Substitutions in a minibinder against the Fels-1 Propage domain-containing protein

The target is the Fels-1 Propage domain-containing protein: MNKLILACSVAALLAASATSAQARTPARLKSPVSGVLCDRYVCANDKGLSRELTETYLGKKAAANEVFTSSNVDLTEFTFANGIFCDVKERLCREDRYYGANGQRSGAISKKYTKLLFGE

The starting binder is: GGGKKLFKKLKKLGISEEIIKAFDDEIPNWKVMSYKNQMKVLKIFYVYMKKNEKKKKKLKSELDKAKFILKKLRKALKLFLKGETPKDIVKKLN

Here is the predicted structure of the unmutated complex.
């Protein structure tokens, strides 16, 4: 019986690493030229994630990312590393990529990044 | 909504949020994908894990369970990026 209490304590120590990490403070996206946004991994313009822009500003290794050639990936909806989500069809960037209970987008509009990417 | 419901289902299978966050933090190909595409991969992964729940339950330690989950999720992502269909990905994860 006491061994089960010890085993539960070890499992709780492993689950104590589930103390949620604090949400990262969003880092700023870089805009190397008007109409282009980049994080560490990818660049996009008002047409979506761009292999060519990624190669230009981040190099050939970043541009070799399989997302650019995958038939399963829609390059017109994307999330930057800082959590900013952009959708070319809506011409909007939002503070997060999530949906509300009704299936609508729930992230607050990012006026800054919407303007930078889409020229709002 | 959609994403939170899937994460609840994953949690019921014993797939912790920390494993998913570690994946989100460590895997560049995952990190850059849209939420919609990430959810497609996670749905494929969920289908595999639900069908193979017994394989996970046979593992003796939480570390071995975490290694199994990460291995299969990485493979699902790799196959998805190669253009495989959801049905074929589930088969190839075995």
């Amino acid at each position: 019986m006491n061994k089960l209490i010890l085993a539960c304590s070890v499992a709780a120590l492993l689950a104590a690493s589930a103390t949620s990490a604090q949400a990262r403070t969003p880092a700023r996206l870089k805009s190397p030229v008007s109409g282009v946004l980049c994080d560490r991994y990818v660049c996009a313009n008002d047409k979506g994630l761009s292999r060519e822009l990624t190669e230009t500003y981040l190099g050939k290794k970043a541009a070799a990312n399989e997302v650019f050639t995958s038939s399963n990936v829609d390059l017109t909806e994307f999330t930057f590393a800082n959590g900013i989500f952009c959708d070319v069809k809506e011409r909007l960037c939002r503070e997060d990529r999530y949906y509300g209970a009704n299936g609508q987008r729930s992230g607050a509009i990012s006026k800054k990044y919407t303007k930078l990417l889409f020229g709002e | 909504g959609g994403g939170k419901k899937l994460f609840k289902k994953l949690k019921k299978l014993g797939i912790s949020e920390e494993i998913i966050k570690a994946f989100d933090d460590e895997i560049p190909n995952w990190k850059v994908m849209s939420y919609k595409n990430q959810m497609k991969v996670l749905k494929i992964f969920y289908v595999y894990m639900k069908k193979n729940e017994k394989k996970k339950k046979k593992l003796k330690s939480e570390l071995d369970k975490a290694k199994f989950i990460l291995k299969k999720l990485r493979k699902a992502l790799k196959l998805f990026l190669k253009g495989e269909t959801p049905k074929d990905i589930v088969k190839k994860l075995n």

Every structure and effect reported here is a computed prediction, not a measurement.

1. Problem: If the starting design acquires F80S in helix 5, which way would binding move? Solution: Downward, by prediction. A large aromatic side chain gives way to a small polar one, but neither version can be placed reliably on the target, so contacts cannot explain the drop. F80 stays.

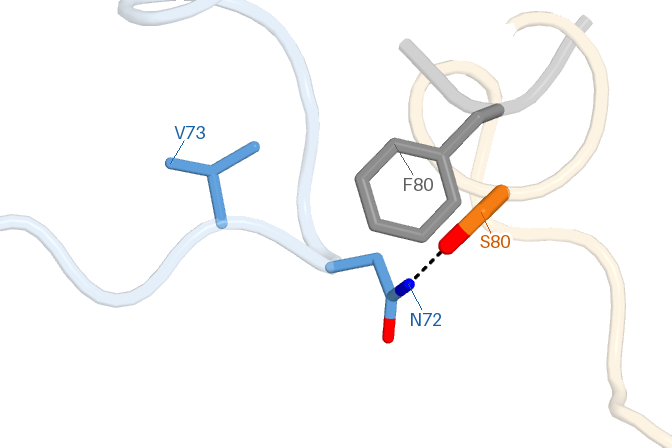
F80S near target N72 and V73, with the old side chain gray, the new one orange and target residues blue. These views use one predicted model apiece and draw its polar contacts as dashes; the text follows the consensus of the predictions, so the two can differ.

2. Problem: What does L81S, one position along, do to binding? Solution: It is predicted to impair binding. Serine is less hydrophobic than leucine and less suited to a helix, though with neither design settling on the target, the cause remains open. L81 stays.

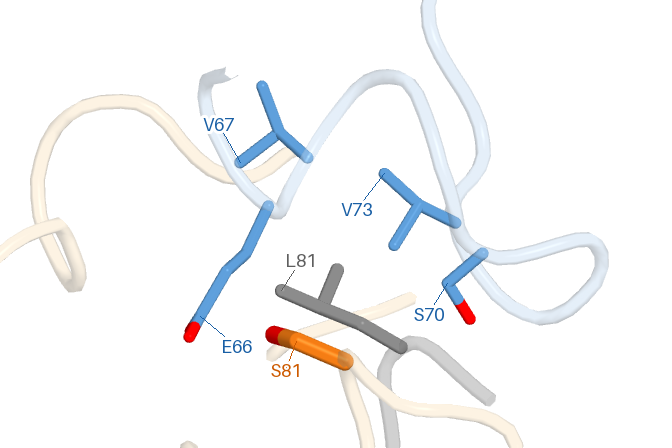
L81S with target E66, V67, S70 and V73.

3. Problem: Does N37Q, in helix 4, enhance binding? Solution: Yes, predicted binding improves. The binder now takes up a defined position, with Q37 resting against target V73 and D74 and hydrogen bonding to the backbone of that aspartate. Glutamine carries the same amide as asparagine on a longer arm, which may supply the necessary reach. N37Q is carried forward.

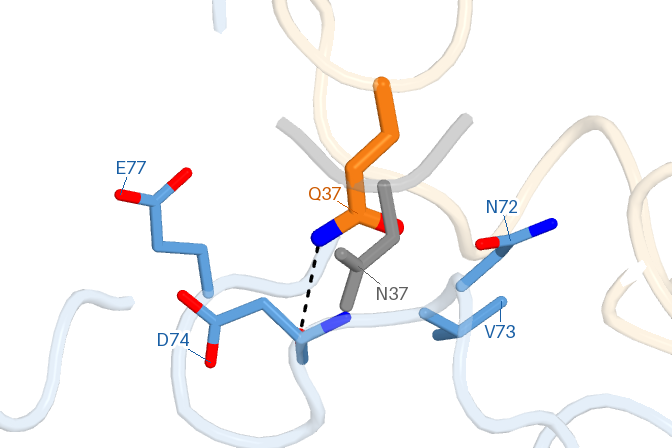
N37Q with target N72, V73, D74 and E77.

4. Problem: In your view, do N29E in helix 3 and M33L in the following loop make the binder stick better? Solution: Yes, the pair improves modelled binding. L33 keeps methionine's backbone hydrogen bond to target T79 and adds hydrophobic contact with target V73. Binder position 29 still only grazes target N65 and V67, and no longer reaches E66. Elsewhere, binder E26 meets target L14, and binder K67 and L70 meet target L13. Neither substitution can be credited alone, and both are carried forward.

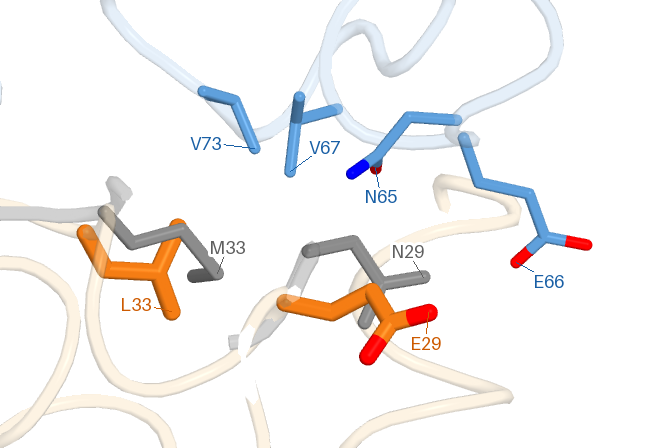
M33L and N29E with target N65, E66, V67 and V73.

5. Problem: Suppose the best design so far acquires K67Y and F80L, both in helix 5. Where would binding go? Solution: Sharply downward, by prediction. Beforehand, binder K67 lies against target L13, while binder F80 rests on target N72 and bonds to it through the backbone. Afterward, the binder has no reliable placement. Either substitution could be responsible, and neither is kept.

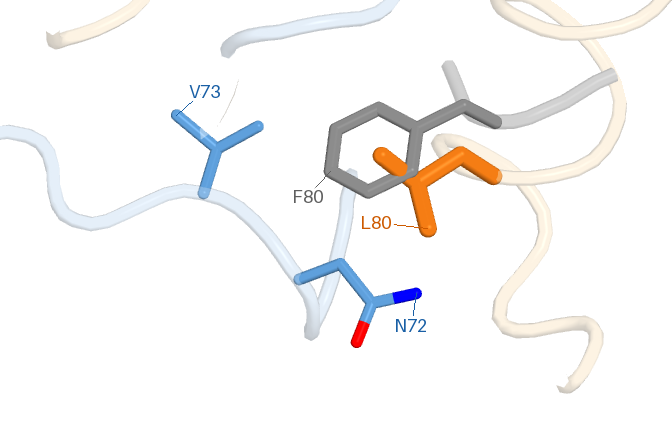
F80L with target N72 and V73.

6. Problem: Can you explain what F23H in helix 2 and L81I in helix 5 do to binding? Solution: Together they greatly impair predicted binding. The more polar histidine loses phenylalanine's contact with target L14, whereas I81 retains leucine's contacts with target E66, V67 and S70. Binder L33 loses its bond to target T79, and binder Y35 and L70 leave target R97 and L14, respectively. New contacts from binder K31 and K82 apparently do not compensate. The substitutions' effects cannot be separated, and both are dropped.

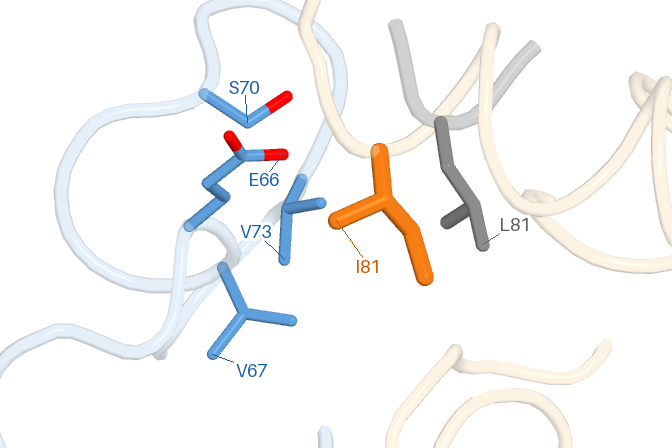
L81I with target E66, V67, S70 and V73.

7. Problem: Does K31L, in helix 3, enhance binding? Solution: No, computed binding is about the same. The lysine lies against target A81 and makes a backbone hydrogen bond to target R97, while the leucine merely brushes target Y41 and T79. Binder L70 also leaves target L13. These contacts seem dispensable here, but with nothing gained, K31 stays.

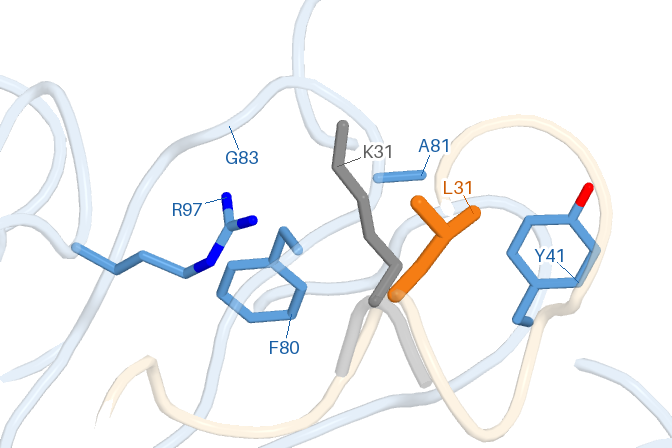
K31L with target Y41, F80, A81, G83 and R97.

8. Problem: Would you expect Q37N, restoring the original residue in helix 4, to make the binder stick better? Solution: No, predicted binding is far worse. In the best design so far, Q37 only skims target N72, V73 and D74, yet shortening it leaves the binder without a dependable position. Such light contacts do not explain so large a loss, though the direction agrees with trial 3. Q37 stays.

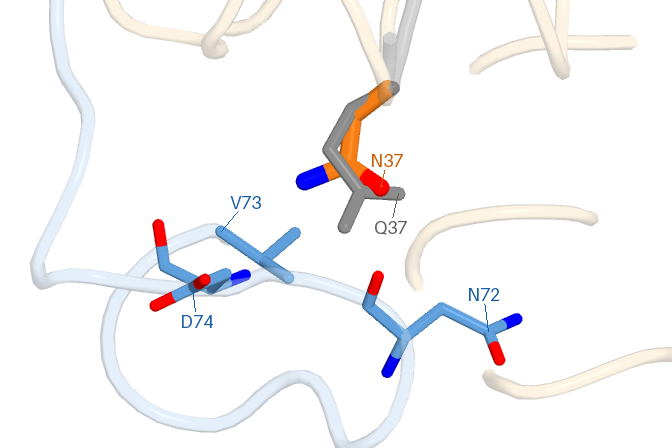
Q37N with target N72, V73 and D74.

9. Problem: If the loop before helix 4 acquires S34N, which way would binding move? Solution: Downward, as modelled. Like serine, asparagine touches and hydrogen bonds to target E77, and it adds a bond to target D74. Binder D24 also gains one to target Y98. However, binder V32 and L33 lose their backbone bonds to target T79, suggesting that the larger side chain pushes the loop off that strand. S34 stays.

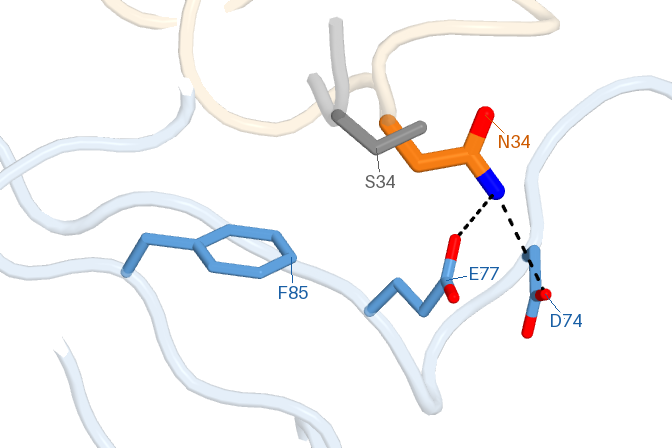
S34N with target D74, E77 and F85.

10. Problem: What does F80I, in helix 5, do to binding? Solution: It is predicted to impair binding severely. Phenylalanine lies against target N72 and makes a backbone bond to it, whereas the isoleucine design finds no clear place on the target. Hydrophobicity alone seems insufficient, perhaps because a branched side chain cannot replace a flat ring. Binder F80 stays.

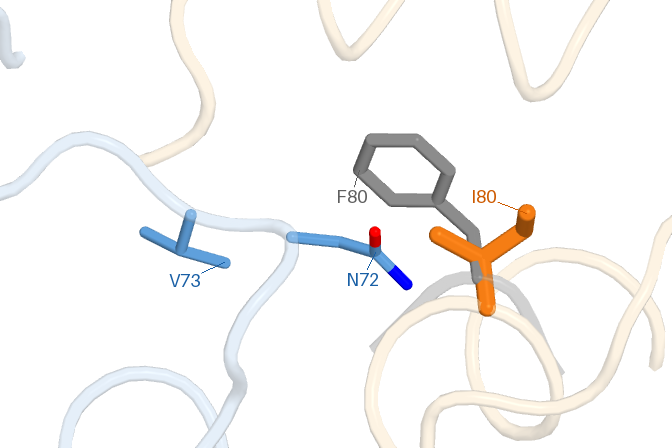
F80I with target N72 and V73.

11. Problem: Does combining V32L in helix 3 with Y35F in helix 4 enhance binding? Solution: No, it greatly reduces predicted binding. Binder position 32 keeps target V42, trades target L49 for V67, and loses its backbone pairing with target T79. Without its hydroxyl, the ring at binder position 35 retains target Y99 but leaves R97 and Y98. Binder L33 loses its hold on target V73 and T79, and binder L81 leaves target V67, although binder K82 gains packing against target E66. The blame cannot be apportioned, and neither substitution is kept.

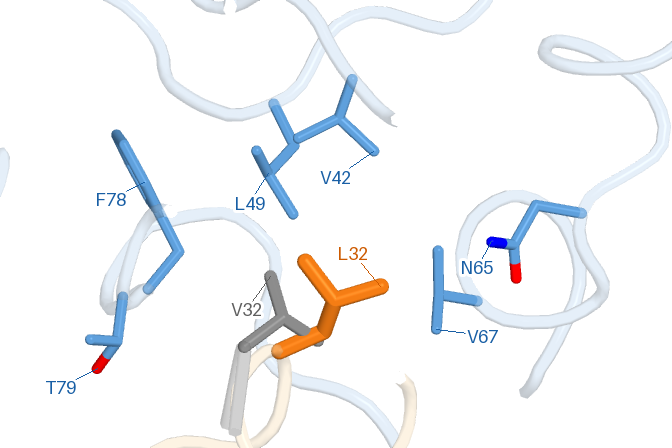
V32L with target V42, L49, V67 and T79.

12. Problem: What is your view of V32L paired with K82S in helix 5: does the binder stick better? Solution: No, modelled binding is worse. Binder position 82 hardly reaches target E66 in either form. L32 again swaps target L49 for V67, and both it and binder L33 lose their bonds to target T79. Binder Y35 and L81 again leave target R97 and V67. The repetition suggests that leucine fits position 32 poorly, though V32L is never tested alone. Both substitutions are dropped.

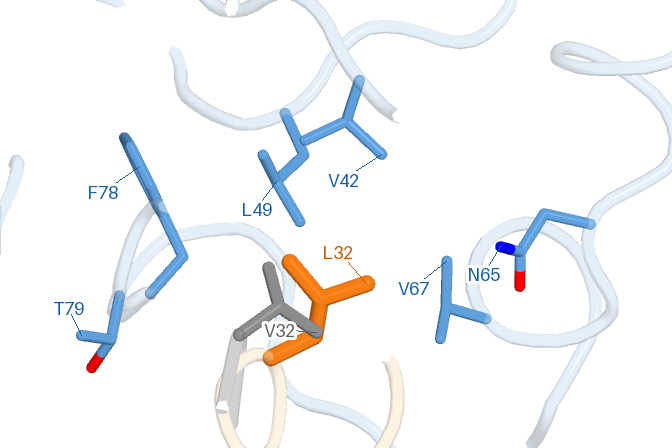
V32L with target V42, L49, N65, V67, F78 and T79.

13. Problem: Imagine the best design so far with F80R in helix 5. Which way would binding move? Solution: Far downward, by prediction. Arginine preserves phenylalanine's packing and backbone bond with target N72. Nearby, binder E84 loses its backbone bond to that same residue, and binder L81 shifts its packing from target V67 to S70. A flexible, charged side chain may seat this helix end less well than an aromatic ring does. Binder F80 stays.

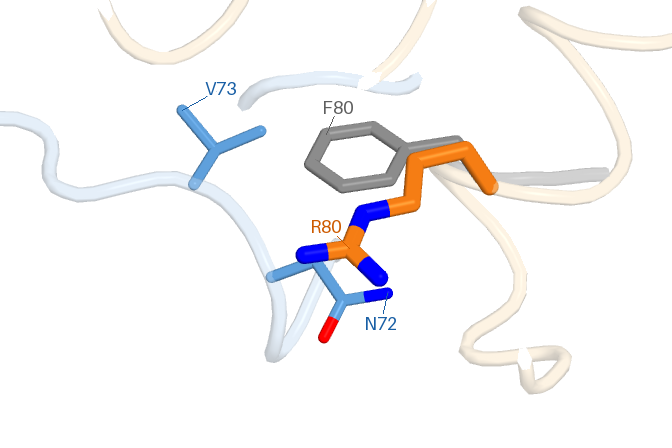
F80R with target N72 and V73.

14. Problem: How does the charge reversal E29R, in helix 3, affect binding? Solution: It impairs computed binding. Glutamate grazes target N65 and V67, and arginine grazes target N65 and E66, which explains little. The cost may be indirect, since binder L33 again loses its backbone bond to target T79. E29 stays.

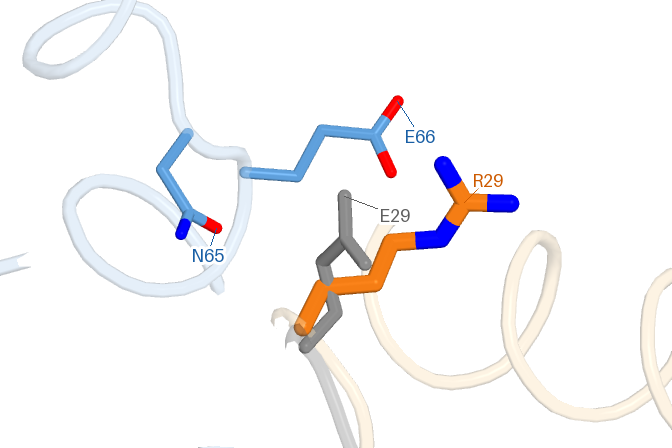
E29R with target N65 and E66.

15. Problem: Does F80W, in helix 5, enhance binding? Solution: Yes, it greatly enhances predicted binding. Tryptophan keeps the packing and backbone bond with target N72 and extends onto target V73. Its broader ring plausibly covers more of this target loop, outweighing a lost hydrogen bond between binder Q38 and target R97. F80W is carried forward.

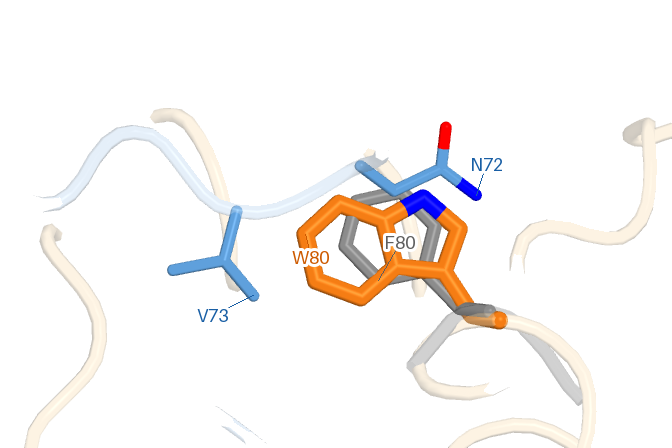
F80W with target N72 and V73.

16. Problem: Do you think D24E, in helix 2, makes the binder stick better? Solution: No, predicted binding is far worse. Either acid forms a salt bridge with target R97. With glutamate, binder Q38 even regains its bond to that arginine, and the positive charge of binder K31 no longer sits close to it. These contacts do not account for the decline. D24 stays.

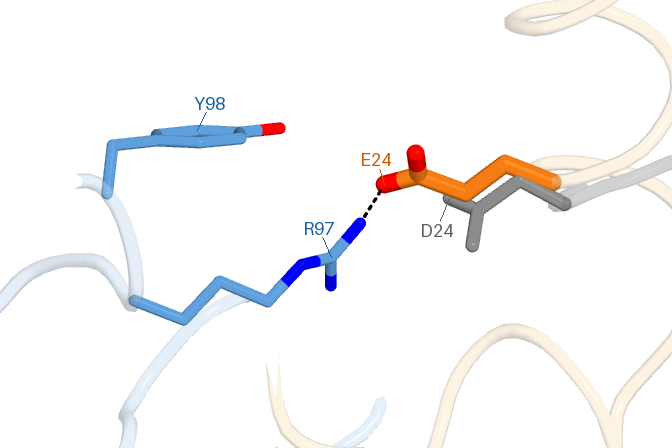
D24E with target R97 and Y98.

17. Problem: If helix 2 acquires E26Y, where would binding go? Solution: Probably nowhere, as the prediction stays about flat. In the best design so far, glutamate rests against target S17, while tyrosine finds no consistent partner. That contact appears to contribute little. E26 stays.

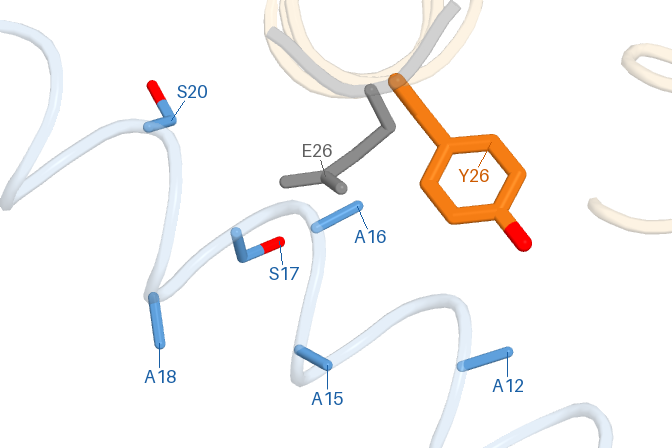
E26Y with target A15, A16, S17, A18 and S20.

18. Problem: What does W80S, in helix 5, do to binding? Solution: It severely impairs predicted binding. Serine keeps the backbone bond to target N72 but loses the ring's packing against target N72 and V73. Binder Q37 and K31 lose their bonds to target D74 and R97, and binder K36 leaves target Y99. New contacts from binder Q37, Q38 and L81 seem a poor exchange for the aromatic surface. W80 stays.

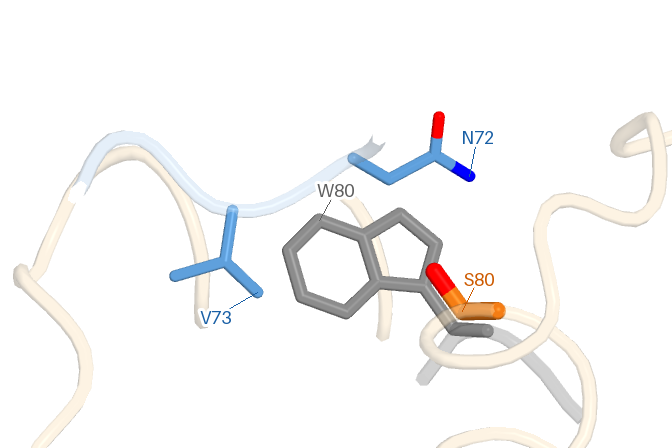
W80S with target N72 and V73.

The best design overall comes from trial 15, carries N29E, M33L, N37Q and F80W, and is predicted to bind far better than the start, with a confidently modelled interface: GGGKKLFKKLKKLGISEEIIKAFDDEIPEWKVLSYKQQMKVLKIFYVYMKKNEKKKKKLKSELDKAKFILKKLRKALKLWLKGETPKDIVKKLN

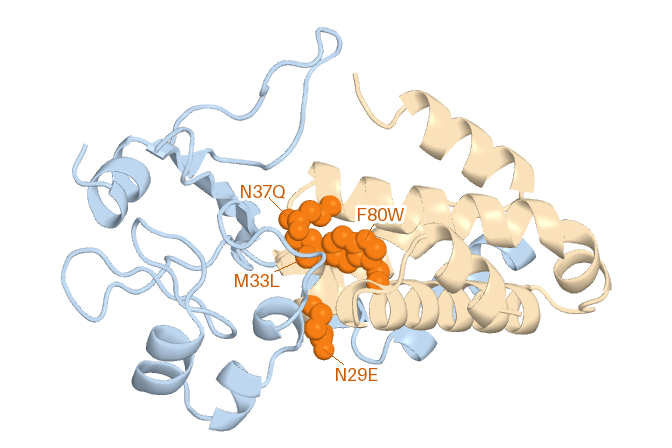
The final complex, with the target pale blue, the binder pale orange and side chains that differ from the start as orange spheres.

What does this target want from a binder? The predictions favor a broad aromatic ring at binder position 80, with tryptophan the best tried, over target N72 and V73, and glutamine at binder position 37, reaching the backbone of target D74. Alongside them, hydrophobic binder L81 rests on target E66 and V67, and binder K78 forms a salt bridge with target E66.

They also favor keeping the backbone of binder V32 and L33 bonded to target T79, with the valine against target V42, L49 and V67, the leucine against target V73, and a small polar residue, binder S34, bonding to target E77. Binder Y35 covers target R97 through Y99, and the short acid of binder D24 pairs with target R97.

The predictions argue against small, branched or charged replacements at binder position 80, against shortening Q37 or lengthening D24 or S34, and against serine at 81 or arginine at 29. Every variant that loses the bond between binder L33 and target T79 fares worse, even when it gains contacts elsewhere. Binder positions 26 and 31 tolerate the substitutions tried, without predicted benefit.